Side-chain swaps in a minibinder against an Oceanospirillum phasin domain

The target was a phasin domain-containing protein from Oceanospirillum.

Target sequence: MNFFDQWVAECQKVAKTFTEATDWQAYESTGALVAGEAKLAEKAVQQQARFYADSADQVSQHCLAMVKKTDLANIAESNYSFFCEQQIRVSNLYLSALDLASEAKGLVDQHVNKAFTR

Starting minibinder sequence: DEFKEEMKKALDEFEKELFDKSEEMFDYIIKKLDKVIEKIEEEKEEEEDEDDDDSELKSLLISFLKNVLNHFTYNHDIAKFILKLLFDSLKALV

Structure prediction before any mutation:
């Protein structure tokens, strides 16, 4: 188990401790909303951890490829292309974070609608 | 009332622990990256009379890794901002 896998497991334990720390079930509609939102916060942290782990692998592979090349202009071009790809990955991570925020808002909207409709 | 205050305390503890874990991961990555950069800089200084292609390759590698460091720092600031938004929203419900 590497550092990132262990770190994710510890974050899951933190979220589990939170959901068990008080009787959220005594607040049936509110408790379920709070537990759902806590799960989205854990998911956001896990997406960041996955992003860092994948980035570390891609950096390592790129450094290994860089030292095998003999043309310095080719190396400079390859470094530029690497960061262009990383900008795309950051944009996709940002879009995923916006999806989580939208999902969190949806849970609130569903909770409010349930309170008014029965 | 008493339930409301208990819930606020549990949320504050949850927020603190997740932020602490996020800082732990960031510190781990930055420390590892800094050590790699430092080692390459030391090897470049020790090999001053190497041919120009080896020295230039080490310079490109150092520049690349320093840009990776800045990239990770930027992403960490975004991650903290997102967590703050989620927890501020959650605290407003309590």
């Amino acid at each position: 188990m590497n550092f990132f896998d262990q770190w994710v497991a510890e974050c899951q334990k933190v979220a589990k401790t939170f959901t068990e720390a008080t009787d959220w079930q005594a607040y049936e509609s509110t408790g379920a909303l709070v537990a759902g939102e806590a799960k989205l916060a854990e998911k956001a942290v896990q997406q960041q951890a996955r992003f860092y782990a994948d980035s570390a692998d891609q950096v390592s592979q790129h450094c290994l490829a860089m030292v095998k090349k003999t043309d310095l202009a080719n190396i400079a071009e390859s470094n530029y292309s690497f960061f262009c790809e990383q900008q795309i990955r950051v944009s996709n991570l940002y879009l995923s974070a916006l999806d989580l925020a939208s999902e969190a808002k949806g849970l609130v909207d569903q909770h409010v609608n349930k309170a008014f409709t029965r | 009332d008493e339930f409301k205050e208990e819930m606020k305390k549990a949320l504050d503890e949850f927020e603190k622990e997740l932020f602490d874990k996020s800082e732990e991961m960031f510190d781990y990555i930055i420390k590892k990256l800094d050590k790699v950069i430092e080692k390459i800089e030391e090897e470049k200084e020790e090999e001053e009379d190497e041919d120009d292609d080896d020295s230039e390759l080490k310079s490109l590698l150092i520049s690349f890794l320093k840009n990776v460091l800045n990239h990770f720092t930027y992403n960490h600031d975004i991650a903290k901002f997102i967590l703050k938004l989620l927890f501020d929203s959650l605290k407003a419900l309590v």

Binding was never measured; every structure and outcome described here was computed.

The first variant, L57I/L65F, altered the binder's second helix, where Leu57 lay against the target's Met66 and Val67 and Leu65 only grazed Val59 and Cys63. It was a poorer predicted binder than the starting design. Phe65 reached target Cys63, Met66 and Val67, while Ile57 was left with little contact and the binder shifted. The larger ring may have displaced its neighbour.

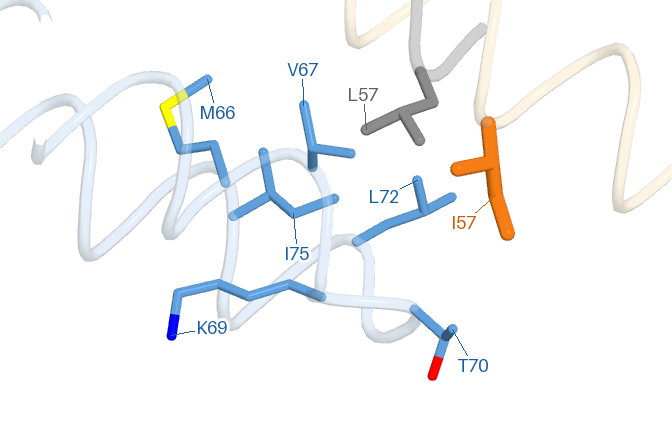
L57I near target Met66, Val67, Thr70 and Leu72, with the old side chain in gray, the new one in orange and target residues in blue. In every panel, a dashed line is a polar contact in that particular model; the text goes by what most predictions agree on, which may be fewer bonds.

F14I/H71F changed the starting design in both helices. Phe14 of the first helix covered target Val14, Ala15, Phe18 and Ala38, and His71 of the second met Gln86 and Val90. Computed binding was essentially unchanged, and the swaps were not kept. Ile14 let go of Ala15 and Ala38, whereas Phe71 added target Phe51, so a loss and a gain may have cancelled.

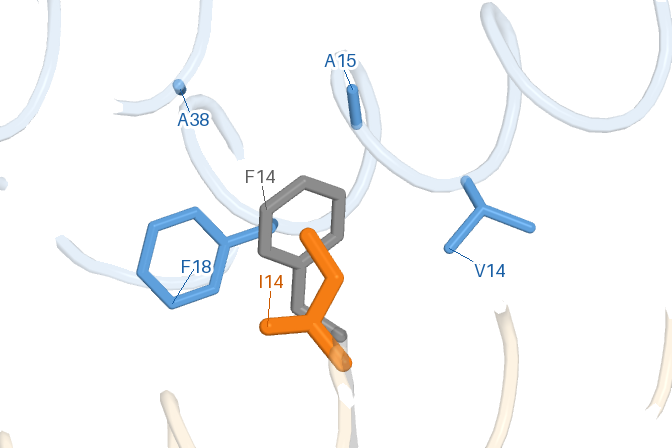
F14I beside target Val14, Ala15, Phe18 and Ala38.

E56K/F64M/F72L/A79G lay along the second helix. Glu56 touched target Leu72, Phe64 sat among His62, Cys63, Met66, Asn79, Phe82 and Phe83, Phe72 met Tyr52 and Ser55, and Ala79 faced Gln48. Computed binding went down. Met64 held only His62, and the other new residues made little or no contact. Removing aromatic packing was a plausible cause, although glycine can also destabilise a helix.

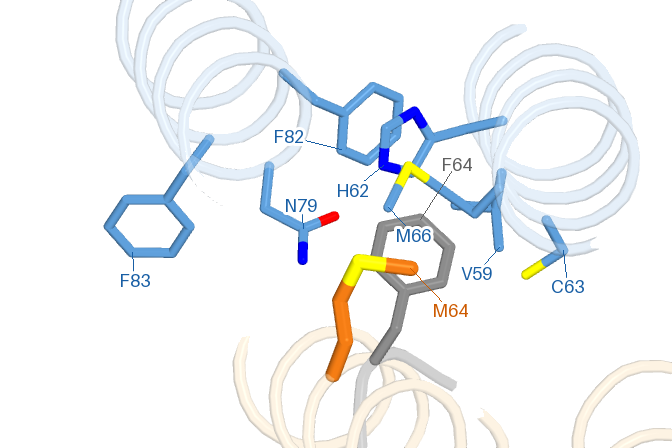
F64M among target His62, Cys63, Met66, Asn79, Phe82 and Phe83.

In F3S/L18F/I29V/V68Y, the outgoing binder residues had contacted target Tyr27 (Phe3), Val14 (Leu18), Phe4 and Tyr52 (Ile29), and Val59 and Phe83 (Val68). This variant was a far poorer predicted binder. The model could not place it reliably, so no contacts explained the result, though the new rings at 18 and 68 may have been too bulky.

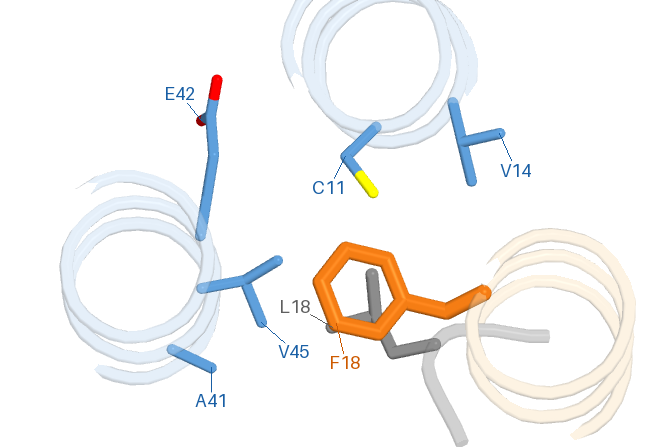
L18F near target Cys11, Val14, Ala41 and Val45.

F3E/L93A acted near the two ends of the binder, where Phe3 rested on target Tyr27 and Leu93 on Leu33 and Val108. The pair was predicted to bind more tightly and became the best design so far. Glu3 still met Tyr27, Ala93 retained Leu33, and binder Ser89 gained a hydrogen bond to target Glu37. Large hydrophobic groups seemed dispensable at these ends, though the contacts did not clearly account for the gain.

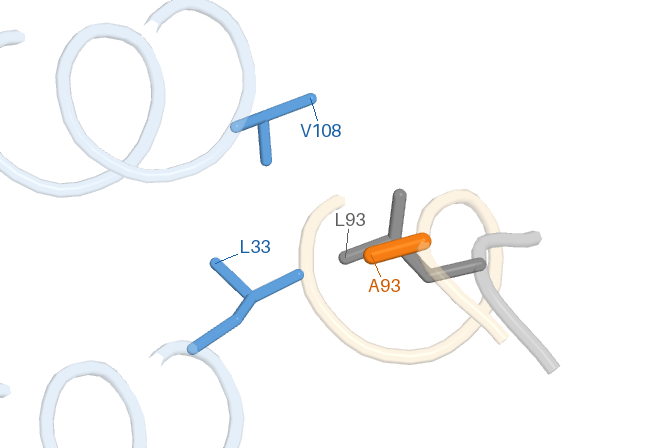
L93A beside target Leu33 and Val108.

On that background, F14K/L57I replaced the ring covering target Val14, Ala15, Phe18 and Ala38 and the leucine against Met66 and Val67. The variant was predicted to bind more weakly. The binder moved, carrying Lys14 to target Trp24 and Tyr27, and Ile57 kept only Val67. A charged side chain was probably ill suited to the nonpolar patch that Phe14 had occupied.

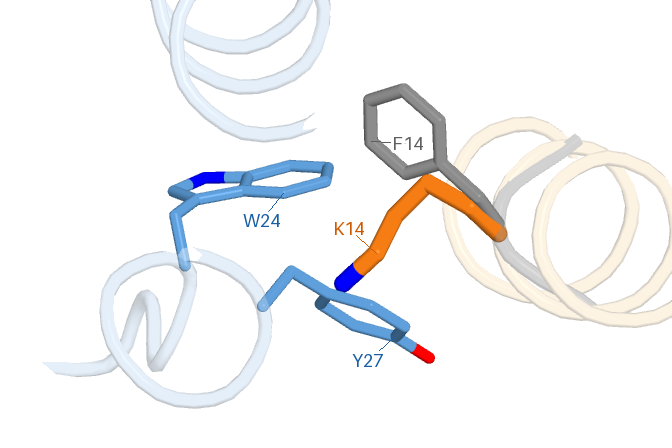
F14K with target Trp24 and Tyr27, the earlier binder overlaid on the variant's pose.

M7I/E17L/L57K/I82F involved both helices. Met7 touched target Trp24, Tyr27 and Thr30, Glu17 touched Val14, Leu57 lay on Met66 and Val67, and Ile82 lay on Ala97. Computed binding went up, and all four swaps were carried forward. Lys57 hydrogen-bonded to the backbone of target Val67 and Lys69, where a helix gives way to a loop, and packed against Val67 and Ile75. Ile7 kept Trp24 and Tyr27, while Leu17 and Phe82 retained their predecessors' partners. The lysine's backbone bonds and the better match of leucine to a valine could both have helped, but neither was tested alone.

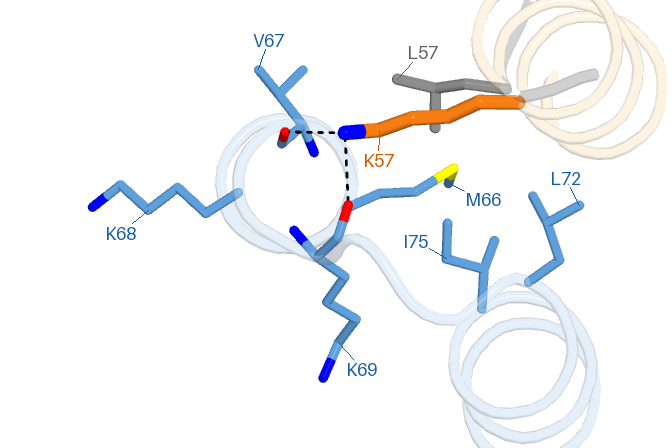
L57K beside target Met66, Val67, Lys69 and Ile75.

F82W/F87W enlarged two rings in the binder's second helix, which had rested on target Ala97 and Ala41, respectively. The result was a poorer predicted binder, and the preceding design remained the best so far. Neither tryptophan found a stable contact, suggesting that at least one was too large to settle against these small residues.

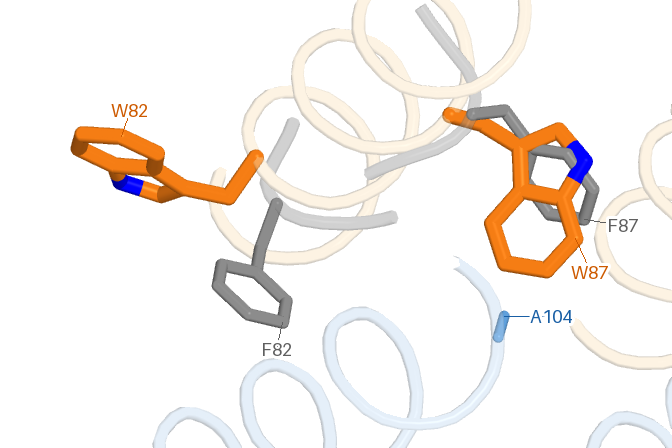
F82W/F87W with target Ala104, the earlier binder overlaid on the variant's pose.

A10P/M25L/F64M/L86I came next. In the first helix, Ala10 grazed target Phe18, and Met25 lay among Phe3, Phe4, Trp7, Gln48, Ala49 and Tyr52. In the second, Phe64 filled its site between target His62 and Phe83, and Leu86 touched Ala41. Computed binding fell. Pro10 met Trp24, Leu25 lost Phe3, Ile86 kept Ala41, and Met64 gave up Cys63, Met66 and Phe83. Methionine again seemed an incomplete substitute for the ring, although proline may also have distorted the first helix.

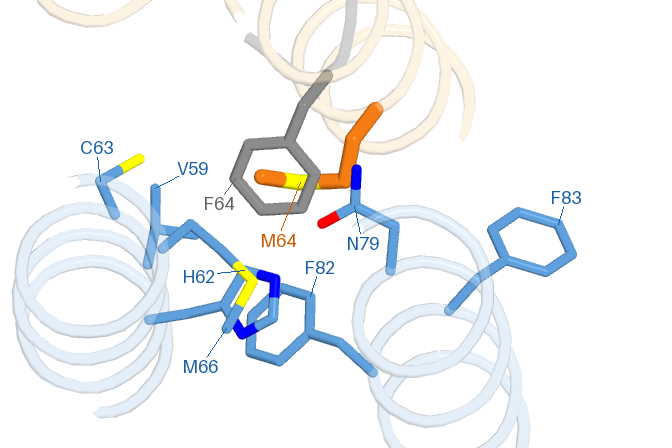
F64M among target His62, Cys63, Met66, Asn79, Phe82 and Phe83.

M25W/F64S revisited the binder's most widely connected residues, Met25 in the target's aromatic cluster of Phe3, Phe4, Trp7 and Tyr52, and Phe64 beside His62, Met66, Phe82 and Phe83. Computed binding dropped sharply. No dependable bound arrangement emerged. Tryptophan may have overfilled one site, or serine left the other empty, but the two effects could not be separated.

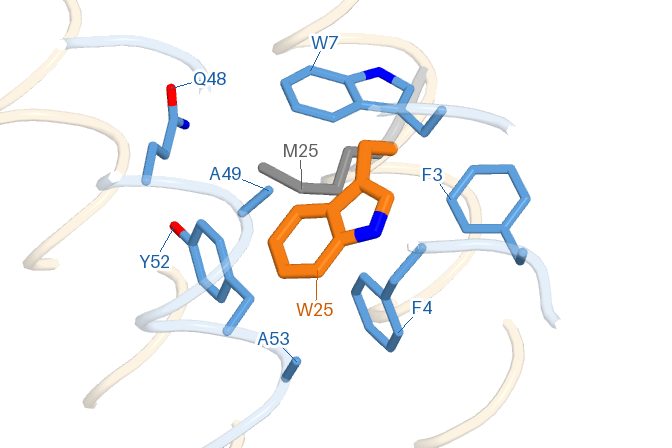
M25W near target Phe3, Phe4, Trp7 and Tyr52, the variant overlaid on the earlier design's pose.

S22Y/H71F replaced a first-helix serine that hydrogen-bonded to target Gln48 and a histidine that by now only brushed Gln86 and Gln87. This was a better predicted binder and took over as the best design so far. Tyr22 lay against target Trp7 and Gln48, and Phe71 against Phe51, Gln86 and Val90. Each ring thus found an aromatic partner, probably burying more nonpolar surface. Since H71F had earlier brought no net gain alongside F14I, its own share remained uncertain.

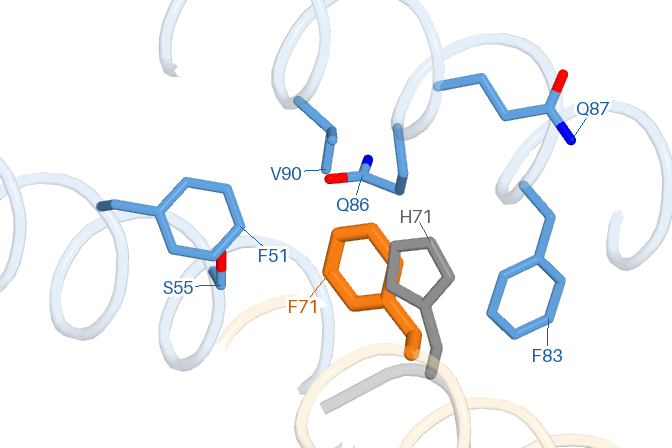
H71F beside target Phe51, Gln86, Gln87 and Val90.

K21A/L60M was built on this design. Lys21, in the first helix, formed a salt bridge with target Glu10 and lay along Trp7 and Cys11, while Leu60, in the second, touched Leu72 and Ile75. Computed binding went down. Ala21 preserved only a backbone hydrogen bond to Trp7, whereas Met60 kept its partners and added Ala76. The loss of the lysine's charge and long aliphatic stem was therefore the likelier cause.

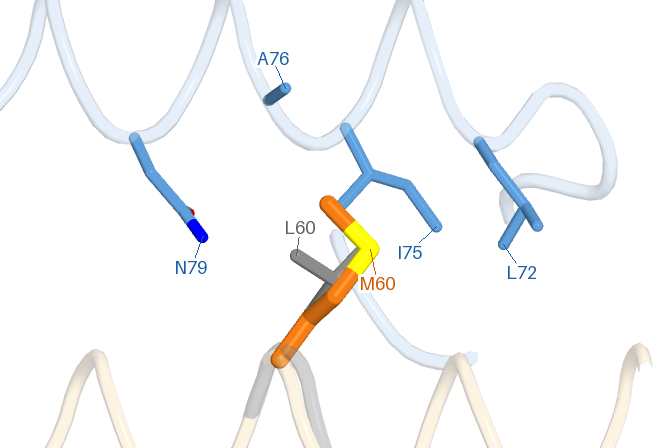
L60M beside target Leu72, Ile75 and Ala76.

In E56I/I78L, both on the second helix, the original side chains touched target Leu72 and Tyr94, respectively. Predicted binding held about level, and the best design so far stood. Ile56 and Leu78 met the same partners, so the extra hydrophobicity at 56 and the altered branching at 78 apparently mattered little.

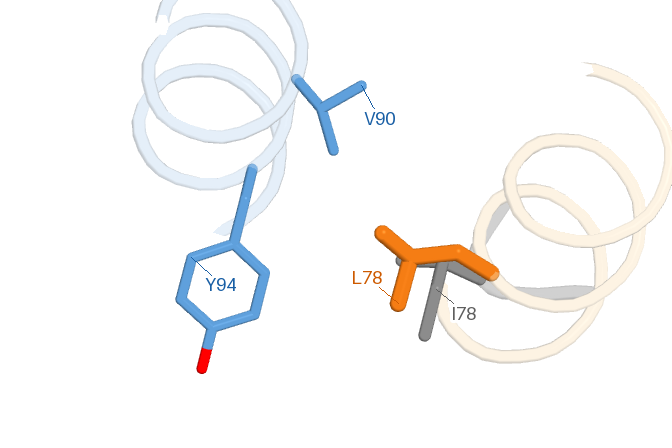
I78L beside target Val90 and Tyr94.

F14Y/Y28L changed the first-helix ring over target Val14, Ala15, Phe18 and Ala38, and the tyrosine against target Phe3. The variant was neither a better nor a poorer predicted binder and was not adopted. Tyr14 preserved the packing and added a hydrogen bond to the backbone of Ala38, while Leu28 still reached Phe3. The site appeared to accept a hydroxyl on the ring, with no evident net benefit.

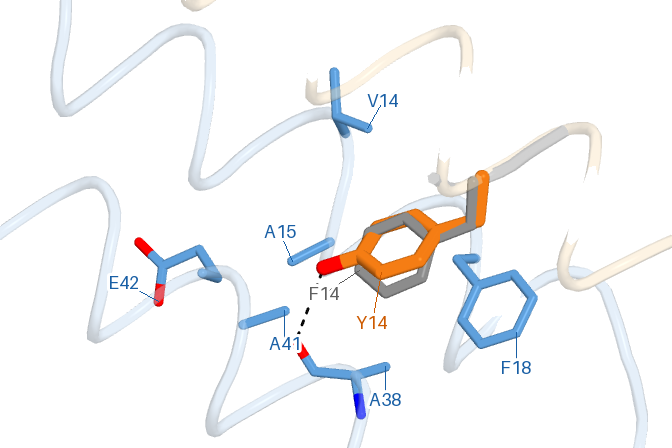
F14Y beside target Val14, Ala15, Phe18 and Ala38.

L17F/N75G replaced the leucine on target Val14 and a second-helix asparagine that hydrogen-bonded to Gln48 and Tyr52 and lay against Phe51. Weaker binding was predicted. Phe17 added target Cys11, but Gly75 offered only a backbone bond to Gln48, and binder Phe82 moved off Ala97 and Leu98. Losing the asparagine's amide, together with glycine's flexibility, probably outweighed any added packing.

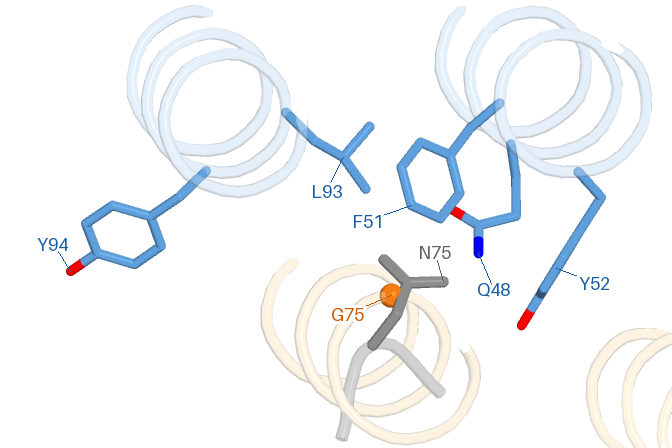
N75G beside target Gln48, Phe51 and Tyr52.

E3K/F14N reversed the charge of the binder residue on target Tyr27 and put a small polar group in place of the ring over Val14, Ala15, Phe18 and Ala38. It was predicted to bind much more weakly. The binder shifted, Lys3 and Asn14 hardly reached the target, and binder Ile7 and Leu11 lost their aromatic partners. As with lysine, a polar residue at 14 may have unseated the first helix, though the charge reversal could have contributed.

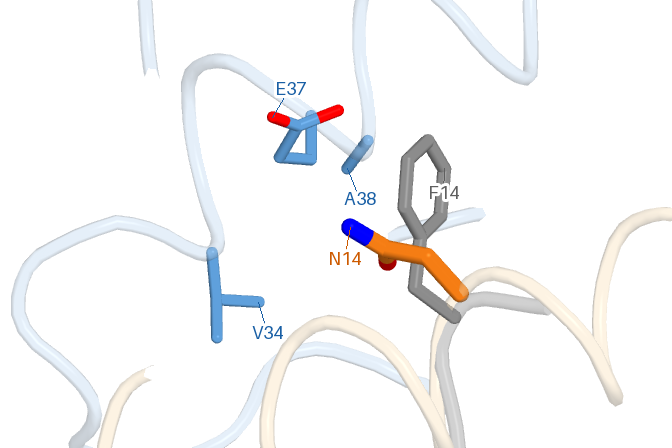
F14N with target Val34, Glu37 and Ala38, the earlier binder overlaid on the variant's pose.

The best design overall carried F3E/M7I/E17L/S22Y/L57K/H71F/I82F/L93A. It was a far better predicted binder than the starting design, and its interface was modelled with confidence.

Final sequence: DEEKEEIKKALDEFEKLLFDKYEEMFDYIIKKLDKVIEKIEEEKEEEEDEDDDDSEKKSLLISFLKNVLNFFTYNHDIAKFFLKLLFDSLKAAV

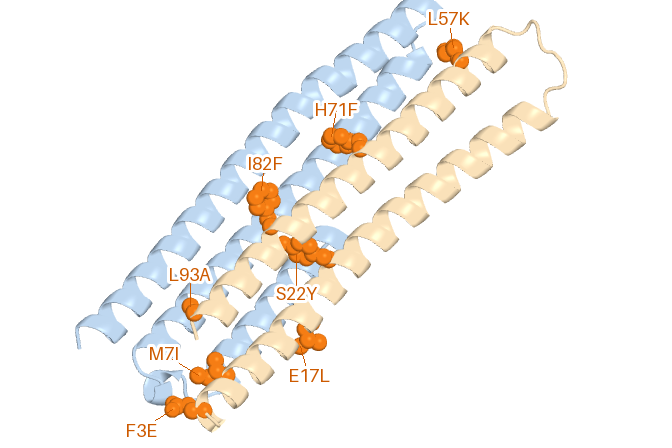
The final complex, with the target in pale blue, the binder in pale orange and the side chains that differ from the start as orange spheres.

Taken together, the predictions favored nonpolar packing along both binder helices, supported by a few well-placed polar groups. Because swaps were always combined, preferences at single positions remained inferences. On the first helix, they pointed to a hydrophobic residue at 14, such as phenylalanine or tyrosine, over target Val14 and Phe18, to methionine at 25 in the aromatic cluster, and to tyrosine at 22 against Trp7. On the second, they favored phenylalanine at 64 between target Met66, Phe82 and Phe83, and at 71 against Phe51, with Phe72 retained beside Tyr52. The favored polar residues were Lys21 paired with target Glu10, Lys57 bonded to the backbone of Val67 and Lys69, and Asn75 bonded to Gln48 and Tyr52.

Binder positions 3 and 93 did not need large hydrophobic groups, and 28, 56 and 78 tolerated aliphatic replacements. The predictions argued against lysine or asparagine at 14, smaller side chains at 64, isoleucine at 57, tryptophan at 25, 82 or 87, and glycine or proline within the contacting helices.